Biochemist: The target is the bacterial probable GTP-binding protein EngB: MKIVSADFVVSAHQPADFPRAKLPQIAFVGRSNVGKSSVINCLLQRKGLAKTSSSPGKTRGINFYRINNRYFFVDLPGYGFAKVSQQQRLNWRRLIEQYLANNSFLIGAVQILDSRLELTDNDLVMLRWLRHYQIPMIIIATKADKLSQNQLVSQLERLNRALSVQGFPEAIPFSAKTKLGQHQLWKAIQRLLKSEDNREKS

The starting minibinder is: MKLKVKESSGGNFSPENYGRQIVELSKQSGLSLEEVIEELGKQDGDNPFNFMPDDLKEEILEAAREYIKKQ

Predicted structure:
């Protein structure tokens, strides 16, 4: 994929803030601090476009990045906050649900997991959100460079077994540092974008 | 009232496991199954009930009802 332009557009905190442009959207989801910003920046070949937060528990908006003026990458706020008020959690849940439920432009989501960790209940709940709204999903296991080759094979087998039991697709091993899985992830994203183009022609 | 669930490990999330816990919490607290789920959604921490979609809550309720029938 050739990236000609990649621009931050808006941070949305309510549906009225969502961009009015009728472009396909690919969402990125994952636990706080899973490395979601690094994945986005790796795909876009940009440094610091998507911002990493080190302040857990702060309510964040949904960040929209317009790519080649043809589609959005959409950075959803991370789940699994350690220290947030009940009201902040309810606001986060409401925003995520409003984004997923009322968005015909959302053509797929990239669920980001950490290759070094087991699935959490919050990861599975997020995957259940995606399935409930029938959003096509691509699953990646990031930070694969932190594991030896033998550790990575073992961890992917455990992770993929847990995913399979729940009826979810296998994870693509990924590293923003080494670019492992970058081509495979782009190929999956491009298939979603190509399917949307064919649907529009019909 | 502060209620607490034991989260799954190793990706072994199951509505049946949460259903059993909801029944036991209902017995301990005197709350209905639905009230237990609502109260868990108010609790601090990284538990999934304050994040969970309604269809998953309904699966857990159904699993709790099935667990009661087997008692």
């Amino acid at each position: 994929m050739k990236i000609v332009s990649a621009d931050f557009v808006v941070s949305a905190h309510q549906p009225a803030d969502f961009p009015r442009a009728k472009l396909p959207q690919i969402a990125f989801v994952g636990r706080s601090n899973v490395g979601k910003s690094s994945v986005i920046n790796c795909l876009l070949q940009r440094k610091g476009l998507a911002k990493t937060s080190s302040s857990p528990g702060k309510t964040r908006g949904i960040n929209f990045y317009r790519i080649n003026n043809r589609y959005f990458f959409v950075d959803l706020p991370g789940y699994g906050f350690a220290k947030v008020s009940q009201q902040q959690r309810l606001n986060w849940r409401r925003l995520i649900e409003q984004y997923l439920a009322n968005n015909s432009f959302l053509i797929g989501a990239v669920q980001i997991l950490d290759s070094r960790l087991e699935l959490t209940d919050n990861d599975l709940v997020m995957l259940r959100w995606l399935r409930h709204y029938q959003i096509p999903m691509i699953i990646i296991a990031t930070k694969a460079d932190k594991l030896s080759q033998n550790q990575l094979v073992s961890q992917l087998e455990r992770l993929n077994r847990a995913l399979s039991v729940q009826g979810f697709p296998e994870a693509i091993p990924f590293s923003a540092k080494t670019k492992l899985g970058q081509h495979q992830l782009w190929k999956a994203i491009q298939r979603l974008l190509k399917s949307e183009d064919n649907r529009e022609k019909s | 009232m502060k209620l607490k669930v034991k989260e799954s490990s190793g990706g072994n999330f199951s509505p049946e496991n949460y259903g059993r816990q909801i029944v036991e919490l209902s017995k301990q607290s005197g709350l209905s199954l639905e009230e237990v789920i609502e109260e868990l959604g108010k609790q601090d921490g990284d538990n999934p009930f304050n994040f969970m979609p309604d269809d998953l809550k309904e699966e857990i309720l159904e699993a709790a009802r099935e667990y009661i029938k087997k008692q």

Structural biologist: Every structure and binding outcome here is computed by a prediction model, and none is measured in an assay.

Biochemist: In what direction, if any, would F13N move binding to the target?

Structural biologist: Downward, the model predicts. The binder's F13 sits in a loop, resting against the target's D121 and L124, with a backbone hydrogen bond to Q166. With asparagine, the binder cannot be placed reliably. A small polar amide probably cannot replace the ring's nonpolar surface, so the starting design remains the current lead.

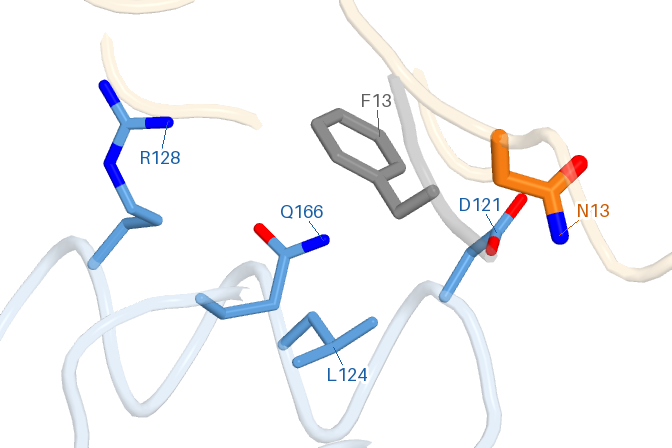
F13N, laid onto the starting pose near target D121, L124, R128 and Q166, with the old side chain gray, the new one orange and target residues blue. Here and below, any dashes link polar atoms that lie close in one sampled model; the description keeps to bonds found in a majority of the models.

Biochemist: Is D55Y deleterious to binding?

Structural biologist: No, it is predicted to be highly advantageous. In the binder's third helix, D55 touches and hydrogen-bonds to the target's H132. Tyrosine lies against both W129 and H132 and hydrogen-bonds to the backbone of R128 and W129. A broad ring plausibly suits these aromatic neighbours better than a short acid. This variant becomes the current lead.

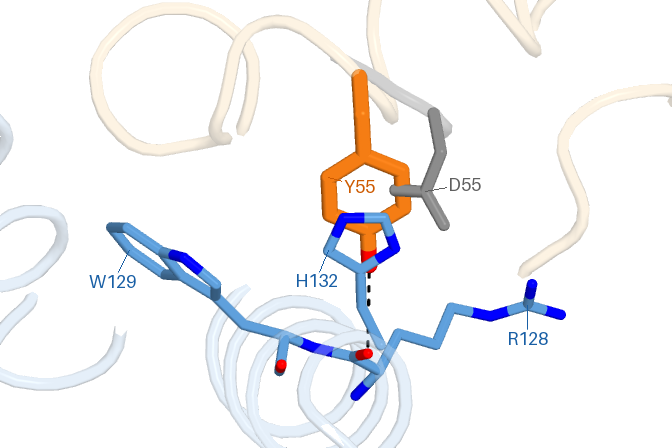
D55Y beside target R128, W129 and H132.

Biochemist: True or false: F51M makes it a weaker binder.

Structural biologist: False, it is modelled as stronger. The binder's loop residue F51 nestles among the target's Y79, W92, N122, V125, M126 and W129. Methionine keeps these contacts except M126 and W129, so the contacts alone do not explain the gain. Perhaps a flexible chain fits this largely hydrophobic pocket more comfortably than a rigid ring. M51 joins Y55 in the current lead.

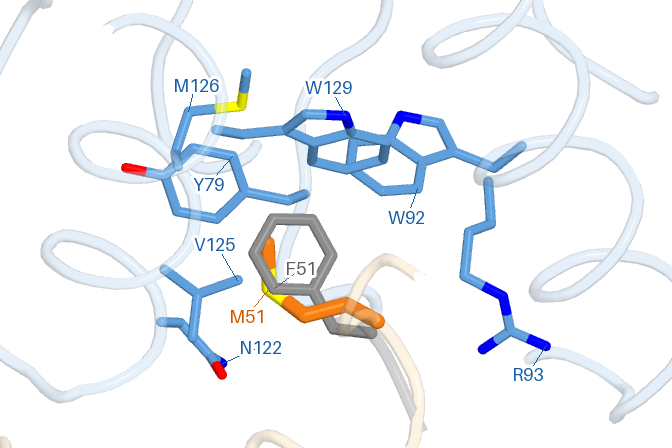
F51M among target Y79, W92, R93, N122, V125, M126 and W129.

Biochemist: Pick the word for binding with D44N and Y55F together: stronger or weaker?

Structural biologist: Neither; the predictions are about equal. At binder loop position 44, a salt bridge to the target's R89 becomes a hydrogen bond. F55 still lies against W129 and H132 but has no hydroxyl to reach the target's backbone. Unless the changes offset each other, the ring seems to matter more than its hydroxyl. Neither is kept.

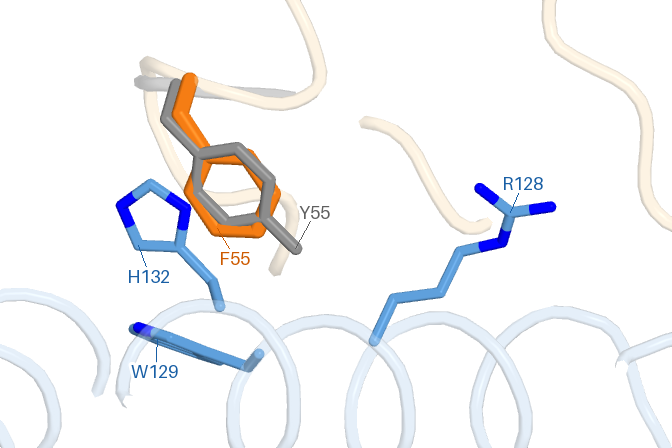
Y55F beside target R128, W129 and H132.

Biochemist: Which way, if any, would D44Y move binding?

Structural biologist: Its predicted binding stays put. The binder gives up the salt bridge to the target's R89, and the tyrosine only grazes V84 and R89. Meanwhile, binder D46 gains a hydrogen bond to target N122. The salt bridge again looks dispensable, and the current lead stands.

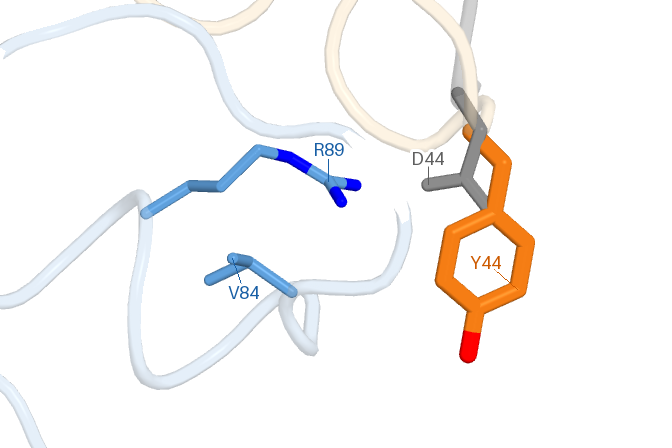
D44Y near target V84 and R89.

Biochemist: Is the combination of E7K and Y55D deleterious?

Structural biologist: Yes, severely so in the prediction, which no longer settles on a convincing complex. The binder's loop residue E7 touches the target's D121 and hydrogen-bonds to its backbone, despite their like charges. Lysine might seem a better partner, but Y55D also removes the ring from W129 and H132. Undoing that earlier gain is a likely cause, though this pair cannot reveal what E7K does alone. Both are dropped.

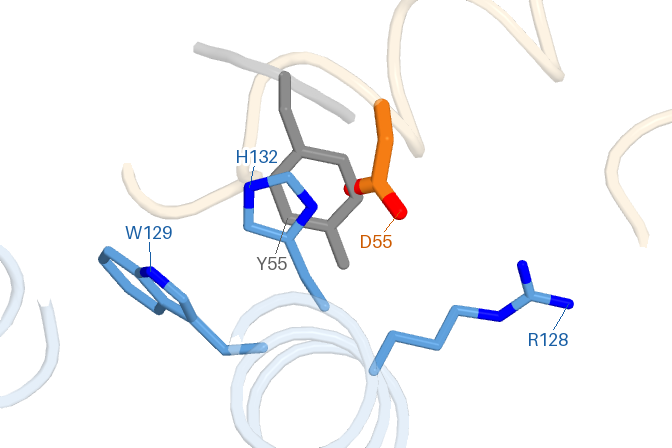
Y55D with target R128, W129 and H132.

Biochemist: True or false: L56G weakens binding.

Structural biologist: True, according to the model. L56, in the binder's third helix, leans on the target's V125, while glycine makes no lasting contact. Losing that hydrophobic contact, and perhaps some helix stability, apparently outweighs a new salt bridge between binder E59 and target R128. Leucine stays.

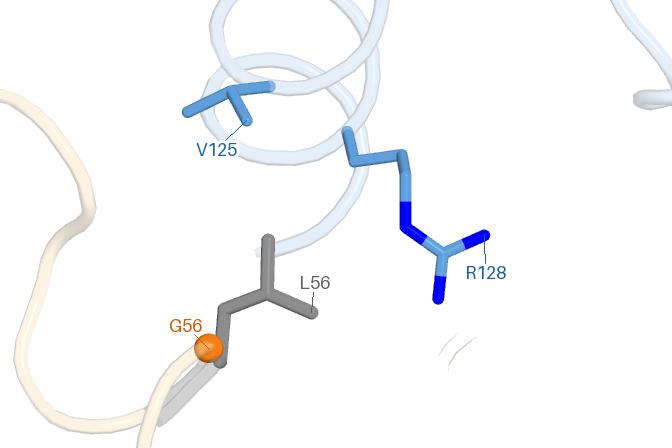
L56G near target V125 and R128.

Biochemist: Is the Y55L variant stronger or weaker?

Structural biologist: Much weaker, as computed. Leucine still touches the target's H132 but loses the W129 contact and the hydrogen bonds to the backbone. Binder G11 also loses its backbone hydrogen bond to target Q166. Since phenylalanine was tolerated alongside D44N, I infer that this spot needs a flat aromatic face, which a branched aliphatic chain lacks. The current lead keeps Y55.

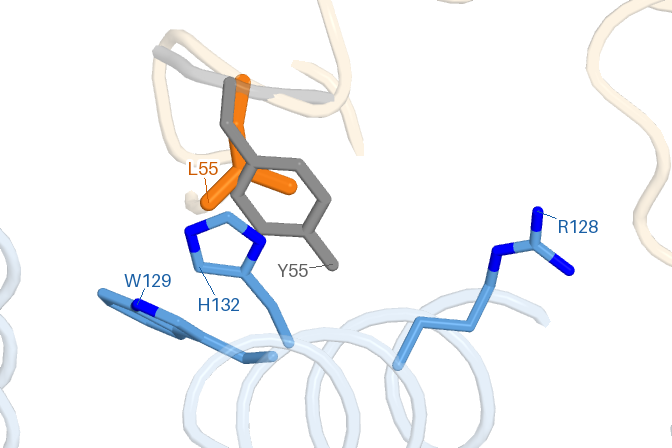
Y55L beside target R128, W129 and H132.

Biochemist: In what direction would K42E move binding, if at all?

Structural biologist: No real direction is predicted. K42, in the binder's second helix, rests against the target's Q86. Glutamate does the same and adds a backbone hydrogen bond to R89. Charge seems to matter little here, and the change is not adopted.

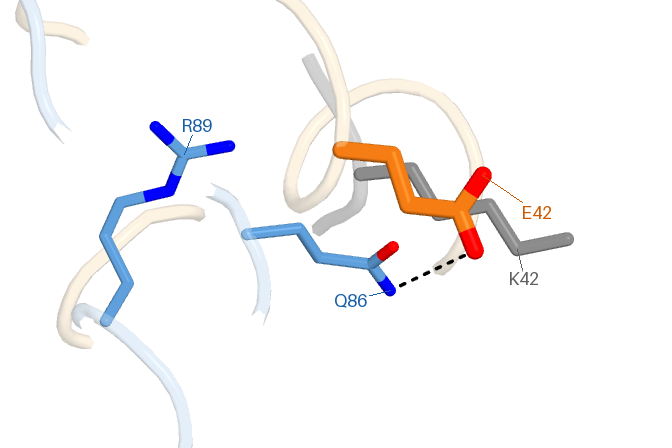
K42E near target Q86 and R89.

Biochemist: Are N17R and N50Q together deleterious?

Structural biologist: No, the pair is predicted to be advantageous. Position 17, in the binder's first helix, has no persistent target contact before or after. In the loop, Q50 keeps N50's contact with the target's R89 but loses its backbone hydrogen bond to R93. Binder D44 loses its salt bridge, while M51 now also reaches target F81 and M126. A snugger pocket fit may explain the gain, but neither change can be credited alone. Both enter the current lead.

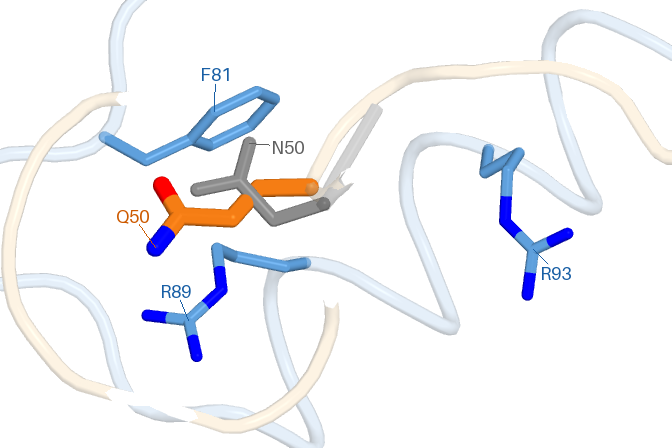
N50Q with target F81, R89 and R93.

Biochemist: True or false: K42F makes the binder weaker.

Structural biologist: False; computed binding barely shifts. Like lysine, the phenylalanine lies against the target's Q86, and the backbone hydrogen bond at this position moves from R89 to Q86. Basic, acidic and aromatic side chains all fare similarly, suggesting a permissive spot. K42 is retained.

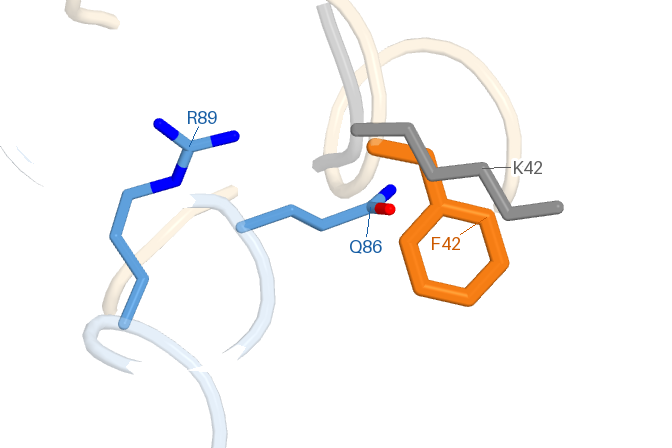
K42F near target Q86 and R89.

Biochemist: Stronger or weaker with E7Q and S8D?

Structural biologist: Weaker, in the prediction. The binder's loop residues E7 and S8 both hydrogen-bond to the target's D121, whereas Q7 and D8 merely brush it. Glutamine removes one negative charge near D121, but aspartate introduces another and takes away serine's hydrogen-bond donor. Binder M51 also loses touch with target F81. The lost hydrogen bonds are a plausible cause, though the changes cannot be separated. Neither is carried forward.

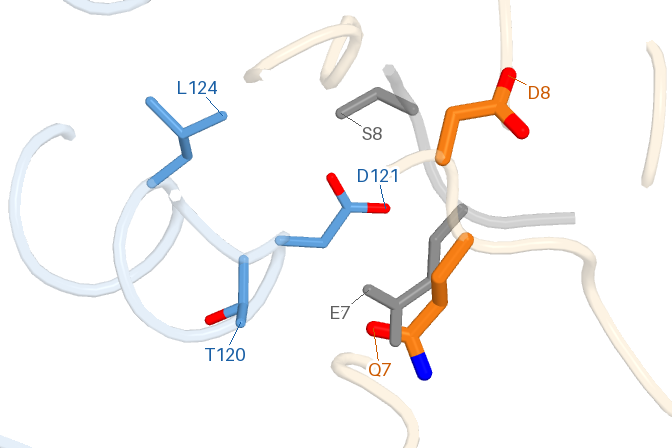
E7Q and S8D near target T120, D121 and L124.

Biochemist: Which way, if any, would Q50H with M52Y move binding?

Structural biologist: Sharply downward, the model says. In the binder's loop, H50 keeps the contact with the target's R89 and adds a backbone hydrogen bond to R93, while Y52 touches V125 as methionine does. Between them, however, M51 loses target F81 and M126, and farther off, binder E7 loses its hydrogen bond to D121. Rings on both sides may unseat M51, but either change could be responsible. The current lead is unchanged.

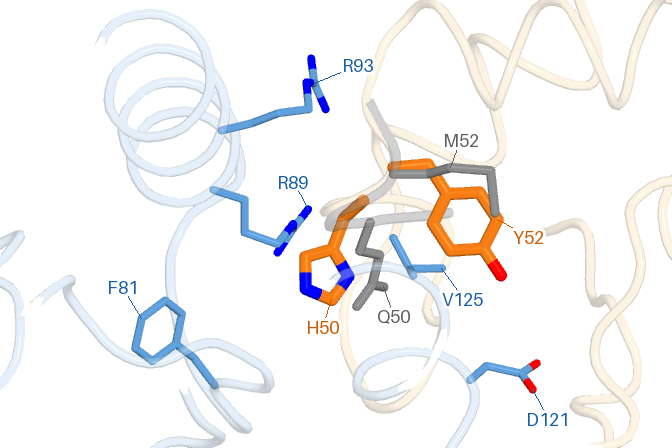
Q50H and M52Y with target F81, R89, R93, D121 and V125.

Biochemist: Is D54K deleterious?

Structural biologist: No, it is modelled as neutral. D54, in the binder's third helix, forms a salt bridge with the target's R93 in the starting design, but has no consistent contact in the current lead. Neither does lysine, which probably explains why reversing the charge matters so little. D54 stays.

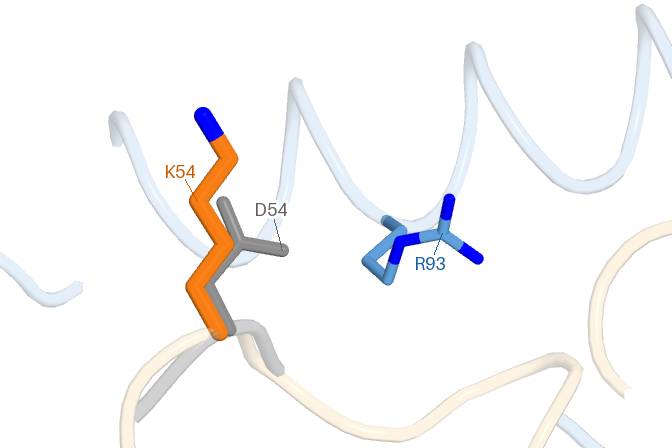
D54K near target R93.

Biochemist: True or false: S8I weakens binding.

Structural biologist: True, it is expected to bind more weakly. Isoleucine preserves the binder's backbone hydrogen bond to the target's D121 but cannot make serine's side-chain one. Together with the trial containing S8D, this suggests that a small hydrogen-bond donor suits the spot beside this acid. Serine is kept.

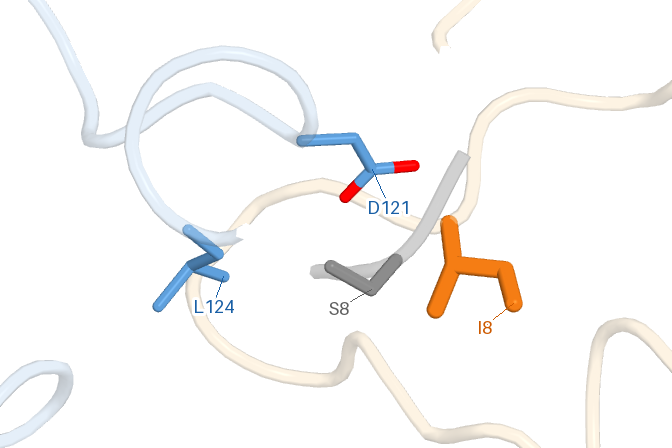
S8I beside target D121 and L124.

Biochemist: Pick the word for P53M: stronger or weaker?

Structural biologist: Weaker by a wide margin, as predicted. P53, just before the binder's third helix, sits against the target's W129. Methionine touches E97, H132 and Y133 as well, and salt bridges appear elsewhere. Yet binder M51 loses target F81, Y55 loses its hydrogen bond to the backbone of W129, and E7 loses its bond to D121. Proline's rigidity may hold the neighbouring anchors in place, a role the added contacts would not replace. The change is discarded.

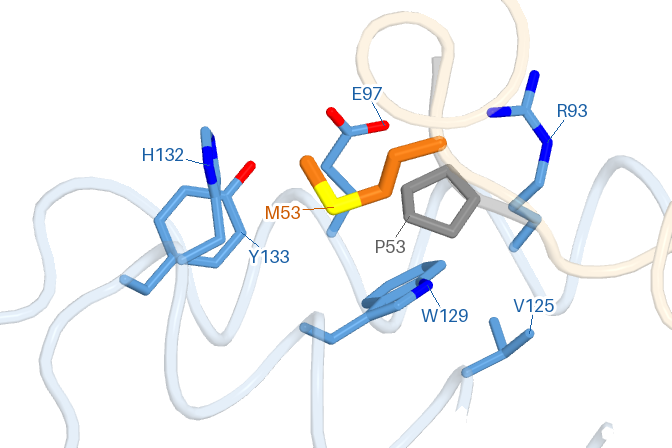
P53M with target R93, E97, V125, W129, H132 and Y133.

Biochemist: Which design comes out best overall?

Structural biologist: The one carrying N17R, N50Q, F51M and D55Y. It is predicted to bind far better than the starting design, and its interface is modelled with confidence.

Its sequence is: MKLKVKESSGGNFSPERYGRQIVELSKQSGLSLEEVIEELGKQDGDNPFQMMPDYLKEEILEAAREYIKKQ

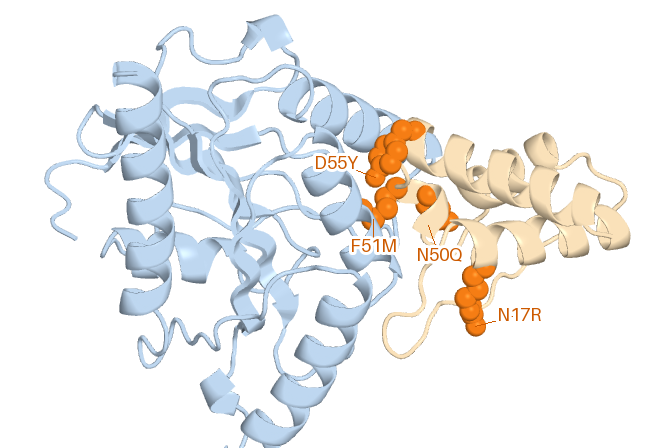
The final complex, with the target pale blue, the binder pale orange and the side chains that differ from the start as orange spheres.

Biochemist: What does this target want from a binder?

Structural biologist: The predictions favor an aromatic ring at binder position 55, against the target's W129 and H132, and methionine over phenylalanine at 51, in the pocket lined by Y79, F81, W92, V125 and M126. They favor keeping the binder's hydrophobic F13 against target L124, its L56 against V125 and its rigid P53 beside W129. The target's D121 appears best served by a small hydrogen-bond donor such as binder S8. Binder R17 and Q50 are supported only as a pair.

Binder positions 42, 44 and 54 tolerate the changes tried but gain nothing from them. The predictions argue against aspartate or leucine at 55, asparagine at 13, glycine at 56, isoleucine at 8, methionine at 53, and the pairs Q7 with D8 and H50 with Y52. Overall, they favor well-seated aromatic and hydrophobic anchors over extra salt bridges or a broader spread of contacts.